Scientist: The target is a bacterial glutaredoxin: MQTVTMYTGPFCPYCAMAKRLLHAAGVGHIDEIRVDASPEAFAEMQQLSGQRSVPQIFIGETHVGGFTDLYRLQQEGGLDGLLNP

The starting nanobody, numbered sequentially like the target, is: EVQLVESGGGLVQPGGSLRLSCAASGFTLSDYFISWVRQAPGKGLEWIGRILLTGRTIYNPSLKSLVTISRDNSKNTLYLQMNSLRAEDTATYYCARLKVKRLYGSGGGGGKSYWGQGTTVTVSS

Predicted structure:
């Protein structure tokens, strides 16, 4: 299974929803990076994702996007294939 | 120009340790997302881990207990420490600045992927 990395922040309902979706899909561990922990963490998210909002979800080197993108991926049936290539 | 050059490979006995180096030039190592990847003979690429801009490391769960990635910014060099080596760890080891593949939306998250030439580690008694 590919690693899952998520950039999150304080008071983030979509972050919680994304975690629940990933856990339901069989992900046991999510490498979480709090963007409020340092300016460098926020800059890292922006550089890798091109976005300024949380959550940002990565599966391996693939940027999935935020919660709505993750939900779309699940609904299209592509999530398991990305997690287990 | 962007270059990554791995070194430190060689022959090591089972149970041994080895530290690989990845010297970067043409860019500042700490500004980018850098990965270690290996390819055993006749096999596909296996991702080992990555170091983030913050210095945080993320590892392949199956290799996490065997490897440590570190960075020396004053030398612009990335390291891979490997311990308790086994025959299945025989591979060519690469460091890479990999393009982030964007699944949706803009295709503009990228840049080019840059790979080193690799350094070969052979674990044999």

All structures and changes in binding here are predictions rather than measurements.

In the binder's CDR2, Arg50 forms a salt bridge with target Glu61 and hydrogen bonds to the backbone of Gly60. Would you expect arginine 50 to glycine to destabilise the complex?

Colleague: Yes, the complex is predicted to be less stable, so the starting design remains the baseline. The mutant cannot be placed reliably on the target. Glycine has no side chain to pair with Glu61, which probably accounts for the loss.

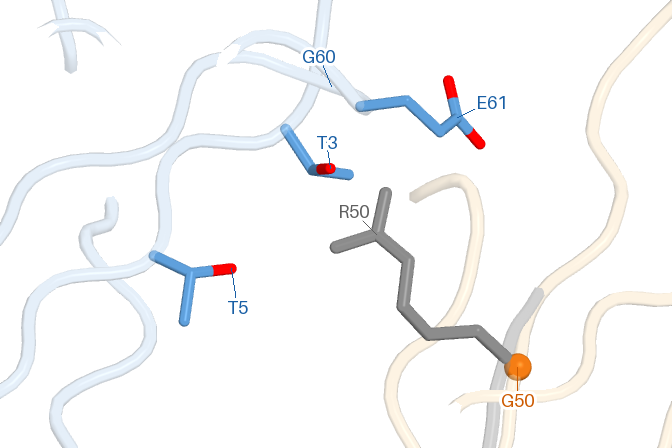
Arginine 50 to glycine, laid onto the earlier design's pose near target Gly60 and Glu61, with the old side chain gray, the new residue orange and target residues blue. In every panel, a dashed line is a polar contact in that particular model; the text follows the consensus of the predictions, so the two can differ.

Scientist: In CDR3, Tyr104 lies against target Asp69, Arg72 and Leu73, hydrogen bonding to Glu76 and the Leu73 backbone. In which direction does tyrosine 104 to serine push binding?

Colleague: Downward, the prediction says, and tyrosine stays. How this mutant would sit is uncertain. Serine keeps a hydroxyl but presumably lacks the reach and surface to engage that target helix.

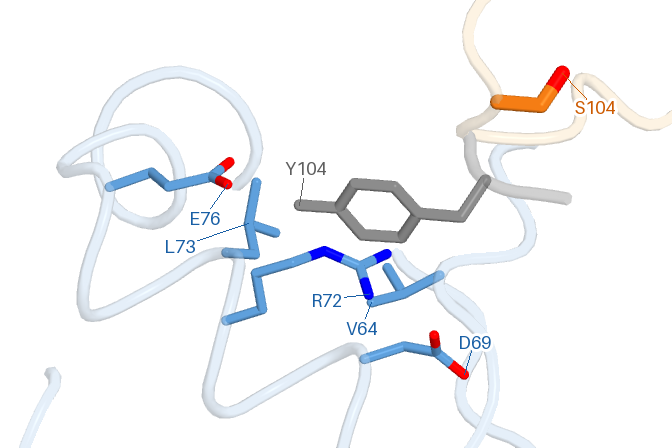
Tyrosine 104 to serine, with target Asp69, Arg72, Leu73 and Glu76.

Scientist: Val100, also in CDR3, touches target Phe58. How does valine 100 to isoleucine change affinity for the target?

Colleague: It raises predicted affinity greatly, and this mutant becomes the baseline. Ile100 reaches target Leu48 as well as Phe58. Elsewhere, binder Leu53 picks up target Gln47, while binder Leu52 loses target Ile33. The extra carbon may fill a hydrophobic space that valine leaves partly empty.

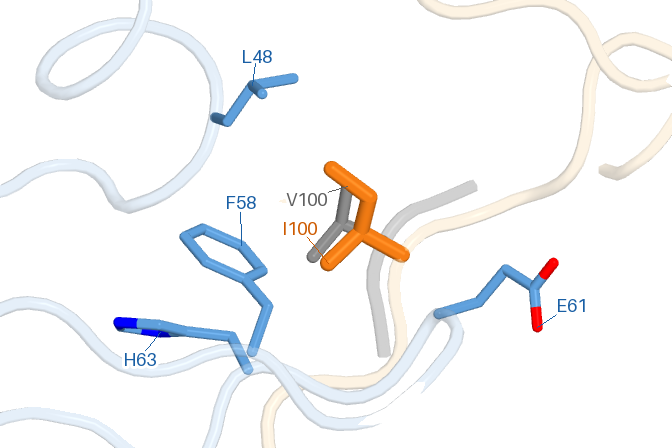
Valine 100 to isoleucine, with target Leu48, Phe58, Glu61 and His63.

Scientist: In this baseline, binder Arg50 pairs with target Glu61 and hydrogen bonds to Thr3. Would you expect arginine 50 to leucine to destabilise the complex?

Colleague: Yes, the computed loss is large, so arginine is kept. No dependable arrangement emerges for the mutant. Leucine offers bulk without charge or side-chain hydrogen bonds, which suggests that occupying this polar site is not enough.

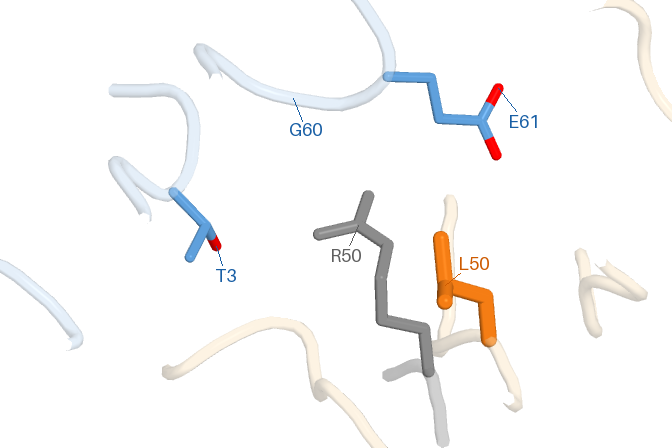
Arginine 50 to leucine, with target Thr3, Gly60 and Glu61.

Scientist: Phe33 in CDR1 rests against target Leu48 and Glu61. In which direction does phenylalanine 33 to tryptophan push binding?

Colleague: Upward in the model, so Trp33 joins the baseline. It keeps Leu48 and trades Glu61 for target Thr5 and Phe58. Binder Leu52 regains target Ile33, while binder Leu53 loses Gln47 and binder Thr54 gives up packing and a hydrogen bond with Glu44. The broader ring seems to span the target's helix and strands well enough to outweigh those losses.

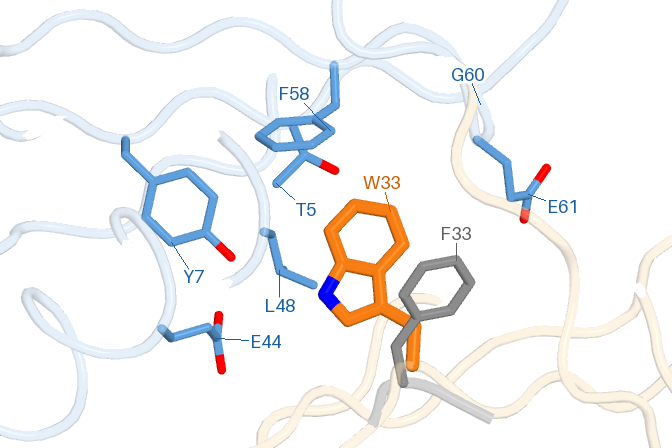
Phenylalanine 33 to tryptophan, with target Thr5, Leu48, Phe58 and Glu61.

Scientist: Binder Tyr104 still lies along target Asp69, Arg72 and Leu73, with its hydrogen bonds to Leu73 and Glu76. How does tyrosine 104 to glutamine change affinity?

Colleague: It is expected to lower it, and the baseline stands. Gln104 touches only Asp69, and the hydrogen bonds are gone. Taken with serine, this suggests that polarity alone cannot replace a ring that covers the helix and positions a hydroxyl.

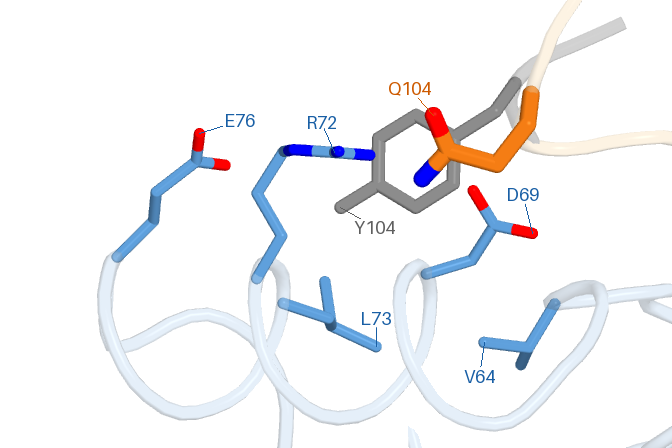
Tyrosine 104 to glutamine, with target Asp69, Arg72, Leu73 and Glu76.

Scientist: Binder Trp33 contacts target Thr5, Leu48 and Phe58. Would you expect tryptophan 33 to valine to destabilise the complex?

Colleague: Yes, modelled stability falls, so tryptophan remains. Val33 holds on to Leu48 alone, and binder Leu52 loses target Ile33. Binder Arg50 and Thr54 recover hydrogen bonds to the target's Gly60 backbone and Glu44, respectively, but these apparently cannot make up for the missing aromatic surface.

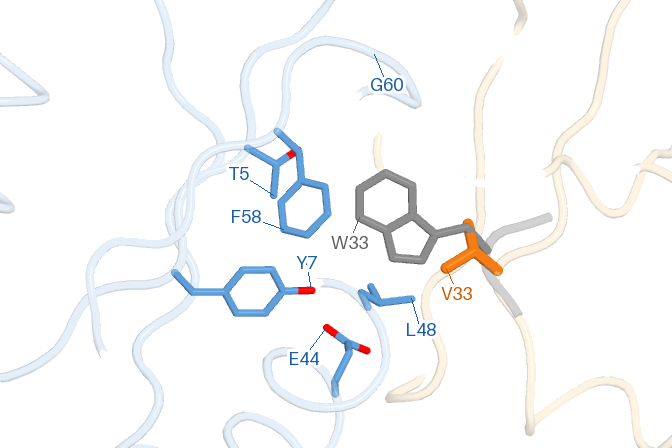
Tryptophan 33 to valine, with target Thr5, Leu48 and Phe58.

Scientist: Arg102 in CDR3 hydrogen bonds to the backbone of target Leu48 and touches Ser49 and His63. Which way does arginine 102 to tyrosine push binding?

Colleague: Predicted binding goes up, and Tyr102 is carried forward. It preserves the hydrogen bond and the His63 contact, and leans on Leu48 instead of Ser49. Binder Leu53 regains target Gln47, and binder Thr54 recovers its packing and hydrogen bond with Glu44. Arginine has no salt bridge here, so a stiffer ring that donates the same hydrogen bond may simply fit better.

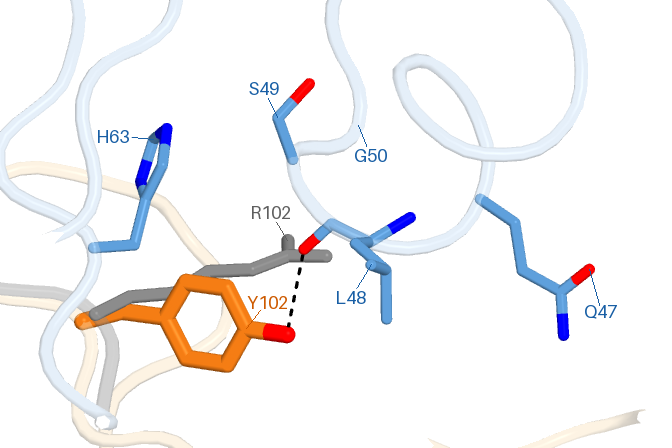
Arginine 102 to tyrosine, with target Leu48, Ser49 and His63.

Scientist: Leu53 in CDR2 sits against target Glu44, Gln47 and Leu48, and its backbone hydrogen bonds to Glu44. How does leucine 53 to isoleucine change affinity?

Colleague: It leaves computed affinity about the same, so the baseline keeps leucine. Ile53 retains the backbone bond and its contacts with Glu44 and Leu48, but not Gln47. Binder Ile100 gains contact with target Leu48, and binder Thr54 loses a hydrogen bond to Glu44. Either isomer appears adequate against this helix.

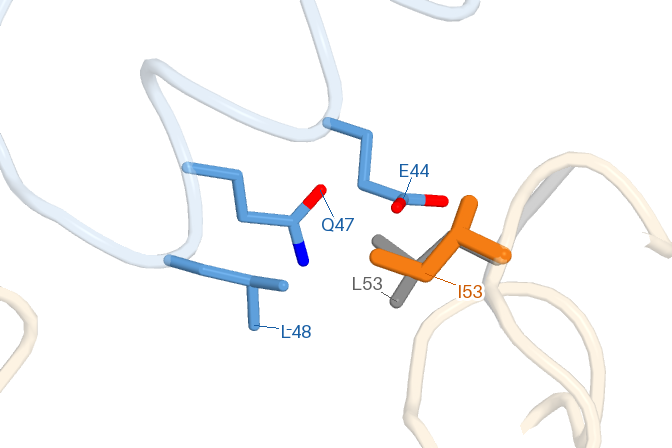
Leucine 53 to isoleucine, with target Glu44, Gln47 and Leu48.

Scientist: In the current baseline, binder Ile100 touches just target Phe58. Would you expect isoleucine 100 to histidine to destabilise the complex?

Colleague: Yes, that is the prediction, and isoleucine stays. His100 hydrogen bonds to the backbone of target Glu61 but leaves Phe58. Binder Trp33 also gains Glu61, while binder Leu53 loses Gln47. A polar bond seems a poor exchange for hydrophobic contact at this spot.

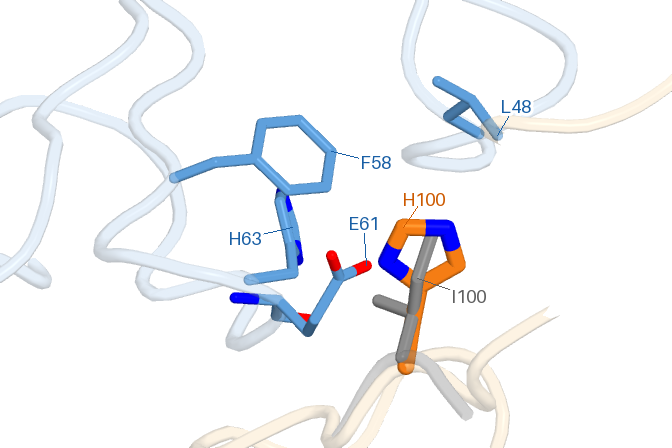
Isoleucine 100 to histidine, with target Leu48, Phe58, Glu61 and His63.

Scientist: Binder Arg50 still has its hydrogen bond to target Thr3 and salt bridge with Glu61. In which direction does arginine 50 to tryptophan push binding?

Colleague: Sharply downward in the model, leaving the baseline unchanged. Trp50 lies against target Gly60 and Glu61 but makes neither polar interaction. Binder Leu52 loses target Ile33, and binder Leu98 loses Glu61. Glycine, leucine and tryptophan span a wide range of sizes, so the likely common cause is the loss of arginine's charged, hydrogen-bonding tip.

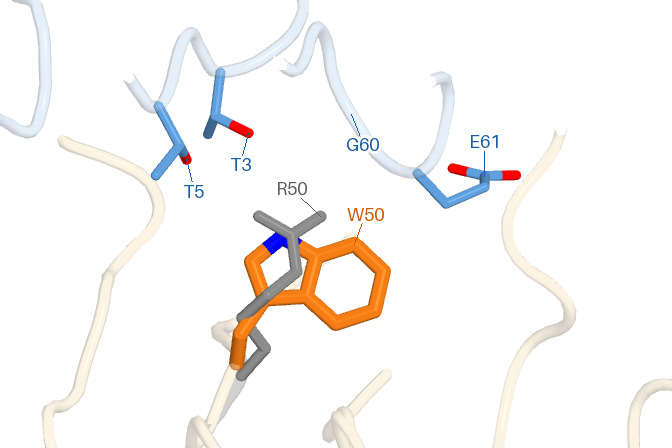
Arginine 50 to tryptophan, with target Thr3, Thr5, Gly60 and Glu61.

Scientist: Back at binder Ile100, which rests on target Phe58, how does isoleucine 100 to lysine change affinity?

Colleague: It lowers predicted affinity greatly, and the substitution is dropped. Lys100 touches target Leu48, Phe58 and Glu61 and even forms a salt bridge with Glu61, so the contacts alone do not explain the result. One possibility is that stripping water from a charge beside this hydrophobic patch costs more than the salt bridge returns.

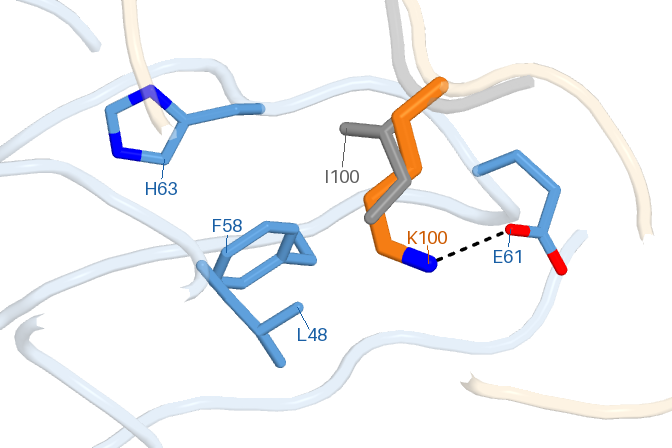
Isoleucine 100 to lysine, with target Leu48, Phe58, Glu61 and His63.

Scientist: The binder's Asp31, in CDR1, hydrogen bonds through its backbone to target Gln47. Would you expect aspartate 31 to histidine to destabilise the complex?

Colleague: No, stability is expected to stay about the same, and aspartate is retained. His31 makes the same bond, which probably explains the tolerance, since it needs no particular side chain. Binder Leu53 loses Gln47 and binder Thr54 loses packing and a hydrogen bond with target Glu44, at no evident net cost.

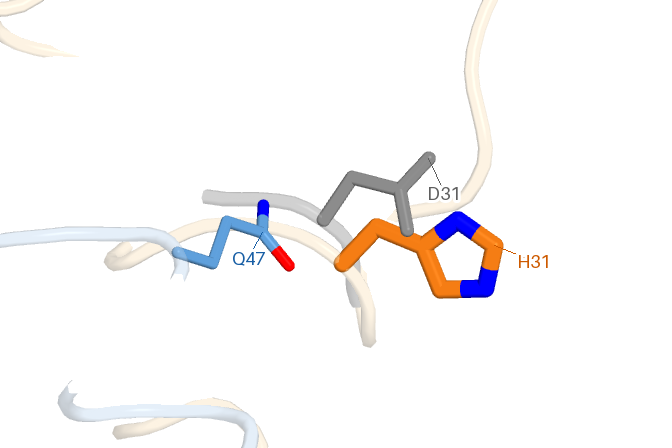
Binder aspartate 31 to histidine, with target Gln47.

Scientist: Lys101 in CDR3 pairs backbone to backbone with target Glu61 and His63, and touches Thr62. In which direction does lysine 101 to arginine push binding?

Colleague: Nowhere much; modelled binding stays put, as does the baseline. Arg101 makes the same contacts. This position seems to work largely through its main chain along the target strand, and either long, positive side chain serves.

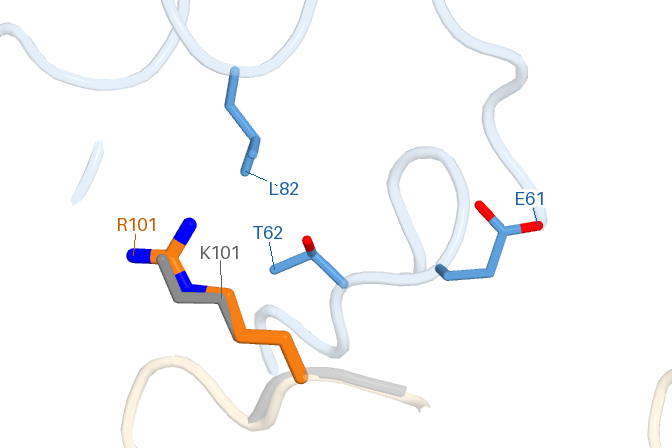
Lysine 101 to arginine, with target Glu61, Thr62 and Leu82.

Scientist: Binder Leu103 continues that backbone pairing with target His63 and contacts Val64 and Leu73. How does leucine 103 to valine change affinity?

Colleague: It raises computed affinity, so Val103 enters the baseline. It keeps His63 and Val64 but no longer reaches Leu73. Binder Ile100 gains target Leu48, and binder Gly108 forms a backbone-to-backbone hydrogen bond with Gln47. Meanwhile binder Leu53 loses Gln47 and Leu48, and binder Thr54 loses a hydrogen bond to Glu44. The local contacts do not explain the gain, though valine's preference for extended backbones may help settle the loop against the strand.

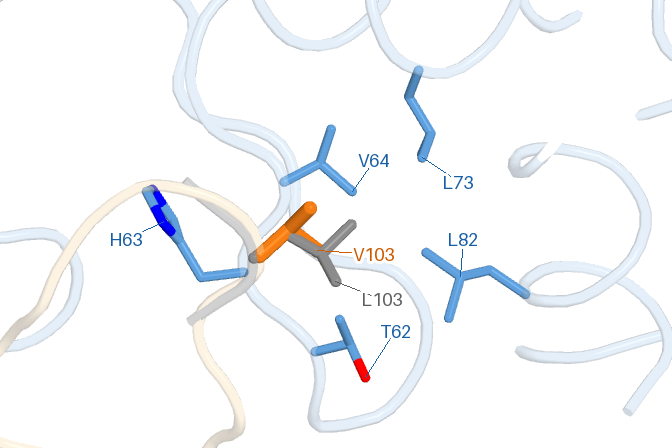
Leucine 103 to valine, with target His63, Val64 and Leu73.

Scientist: Leu98, near the start of CDR3, touches target Glu61. Would you expect leucine 98 to asparagine to destabilise the complex?

Colleague: Yes, a large destabilisation is predicted, so leucine stays. Asn98 still touches Glu61, so no lost contact accounts for it. Leucine might support the loop's shape or shelter the salt bridge between binder Arg50 and Glu61, but that is conjecture.

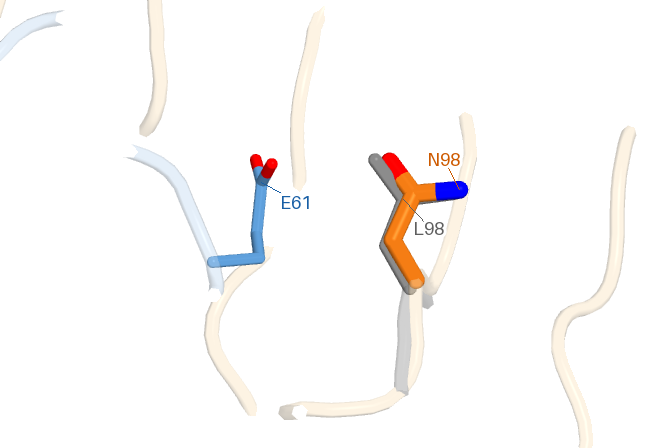
Leucine 98 to asparagine, with target Glu61.

Scientist: Gly108 in CDR3 now has that backbone hydrogen bond to target Gln47. Which way does glycine 108 to alanine push binding?

Colleague: Neither way to speak of in the prediction, and glycine remains. Ala108 keeps the bond and adds packing against Gln47, while binder Asp31 loses its backbone bond to the same residue. There seems to be room for a methyl group, with the gain and loss perhaps cancelling.

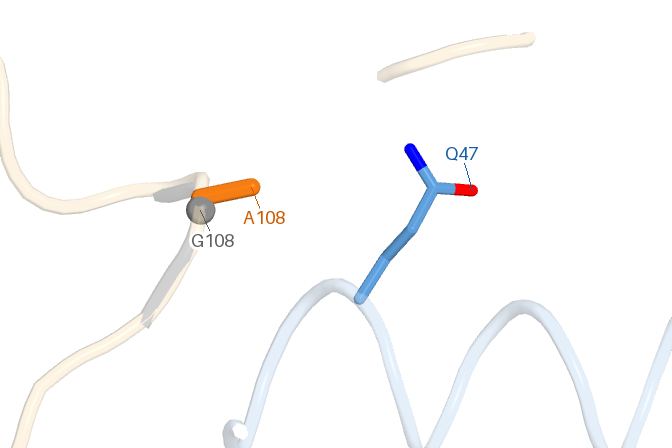
Glycine 108 to alanine, with target Gln47.

Scientist: Leu52 in CDR2 lies against target Ile33 and Glu44. How does leucine 52 to aspartate change affinity?

Colleague: It lowers modelled affinity, so leucine is kept. Asp52 loses Ile33 and puts a negative charge close to Glu44. Binder Arg50 shifts its hydrogen bond from target Thr3 to Thr5, and binder Arg56 gains contact with target Ile33 but loses its bond to the Glu32 backbone. Charge repulsion and lost hydrophobic contact are the likely causes.

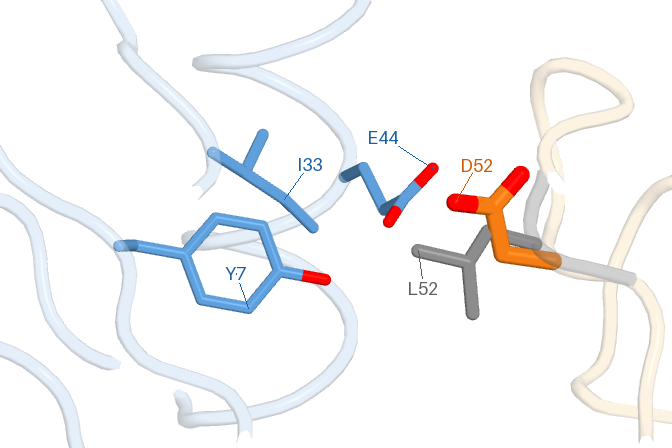
Leucine 52 to aspartate, with target Tyr7, Ile33 and Glu44.

Scientist: Which design comes out best overall?

Colleague: The one combining valine 100 to isoleucine, phenylalanine 33 to tryptophan, arginine 102 to tyrosine and leucine 103 to valine. It is predicted to bind far better than the start, and its interface is modelled with confidence. Its sequence is: EVQLVESGGGLVQPGGSLRLSCAASGFTLSDYWISWVRQAPGKGLEWIGRILLTGRTIYNPSLKSLVTISRDNSKNTLYLQMNSLRAEDTATYYCARLKIKYVYGSGGGGGKSYWGQGTTVTVSS

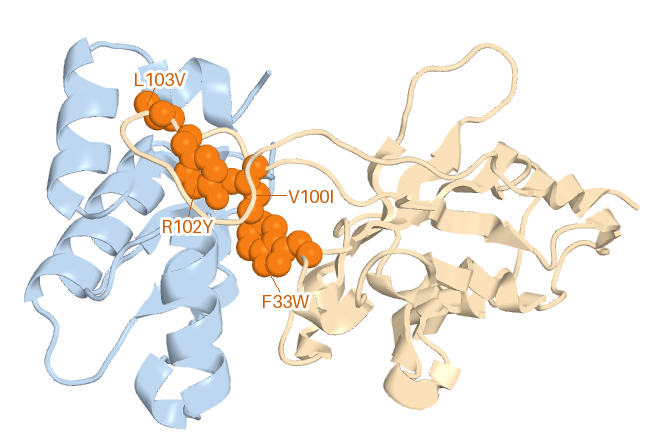
The whole final complex, with the target pale blue, the binder pale orange and side chains that differ from the start as orange spheres.

Scientist: So what does this target want from a binder?

Colleague: The predictions favor hydrophobic and aromatic cover around target Leu48 and Phe58, supplied by binder Trp33, Ile100 and Tyr102. They also favor Arg50 to pair with target Glu61, and Tyr104 to lie along the helix and reach target Glu76. The backbone at binder positions 101 and 103 pairs with target Glu61 and His63, with valine preferred over leucine at 103. Leucine suits binder positions 52 and 98, while the substitutions tried at 31, 53, 101 and 108 make little difference.

They disfavor uncharged replacements at 50, smaller non-aromatic side chains at 33 or 104, polar or charged residues at 100, asparagine at 98, and a negative charge at 52 beside target Glu44. An added hydrogen bond or salt bridge need not improve predicted binding when it displaces a well-fitted hydrophobic side chain.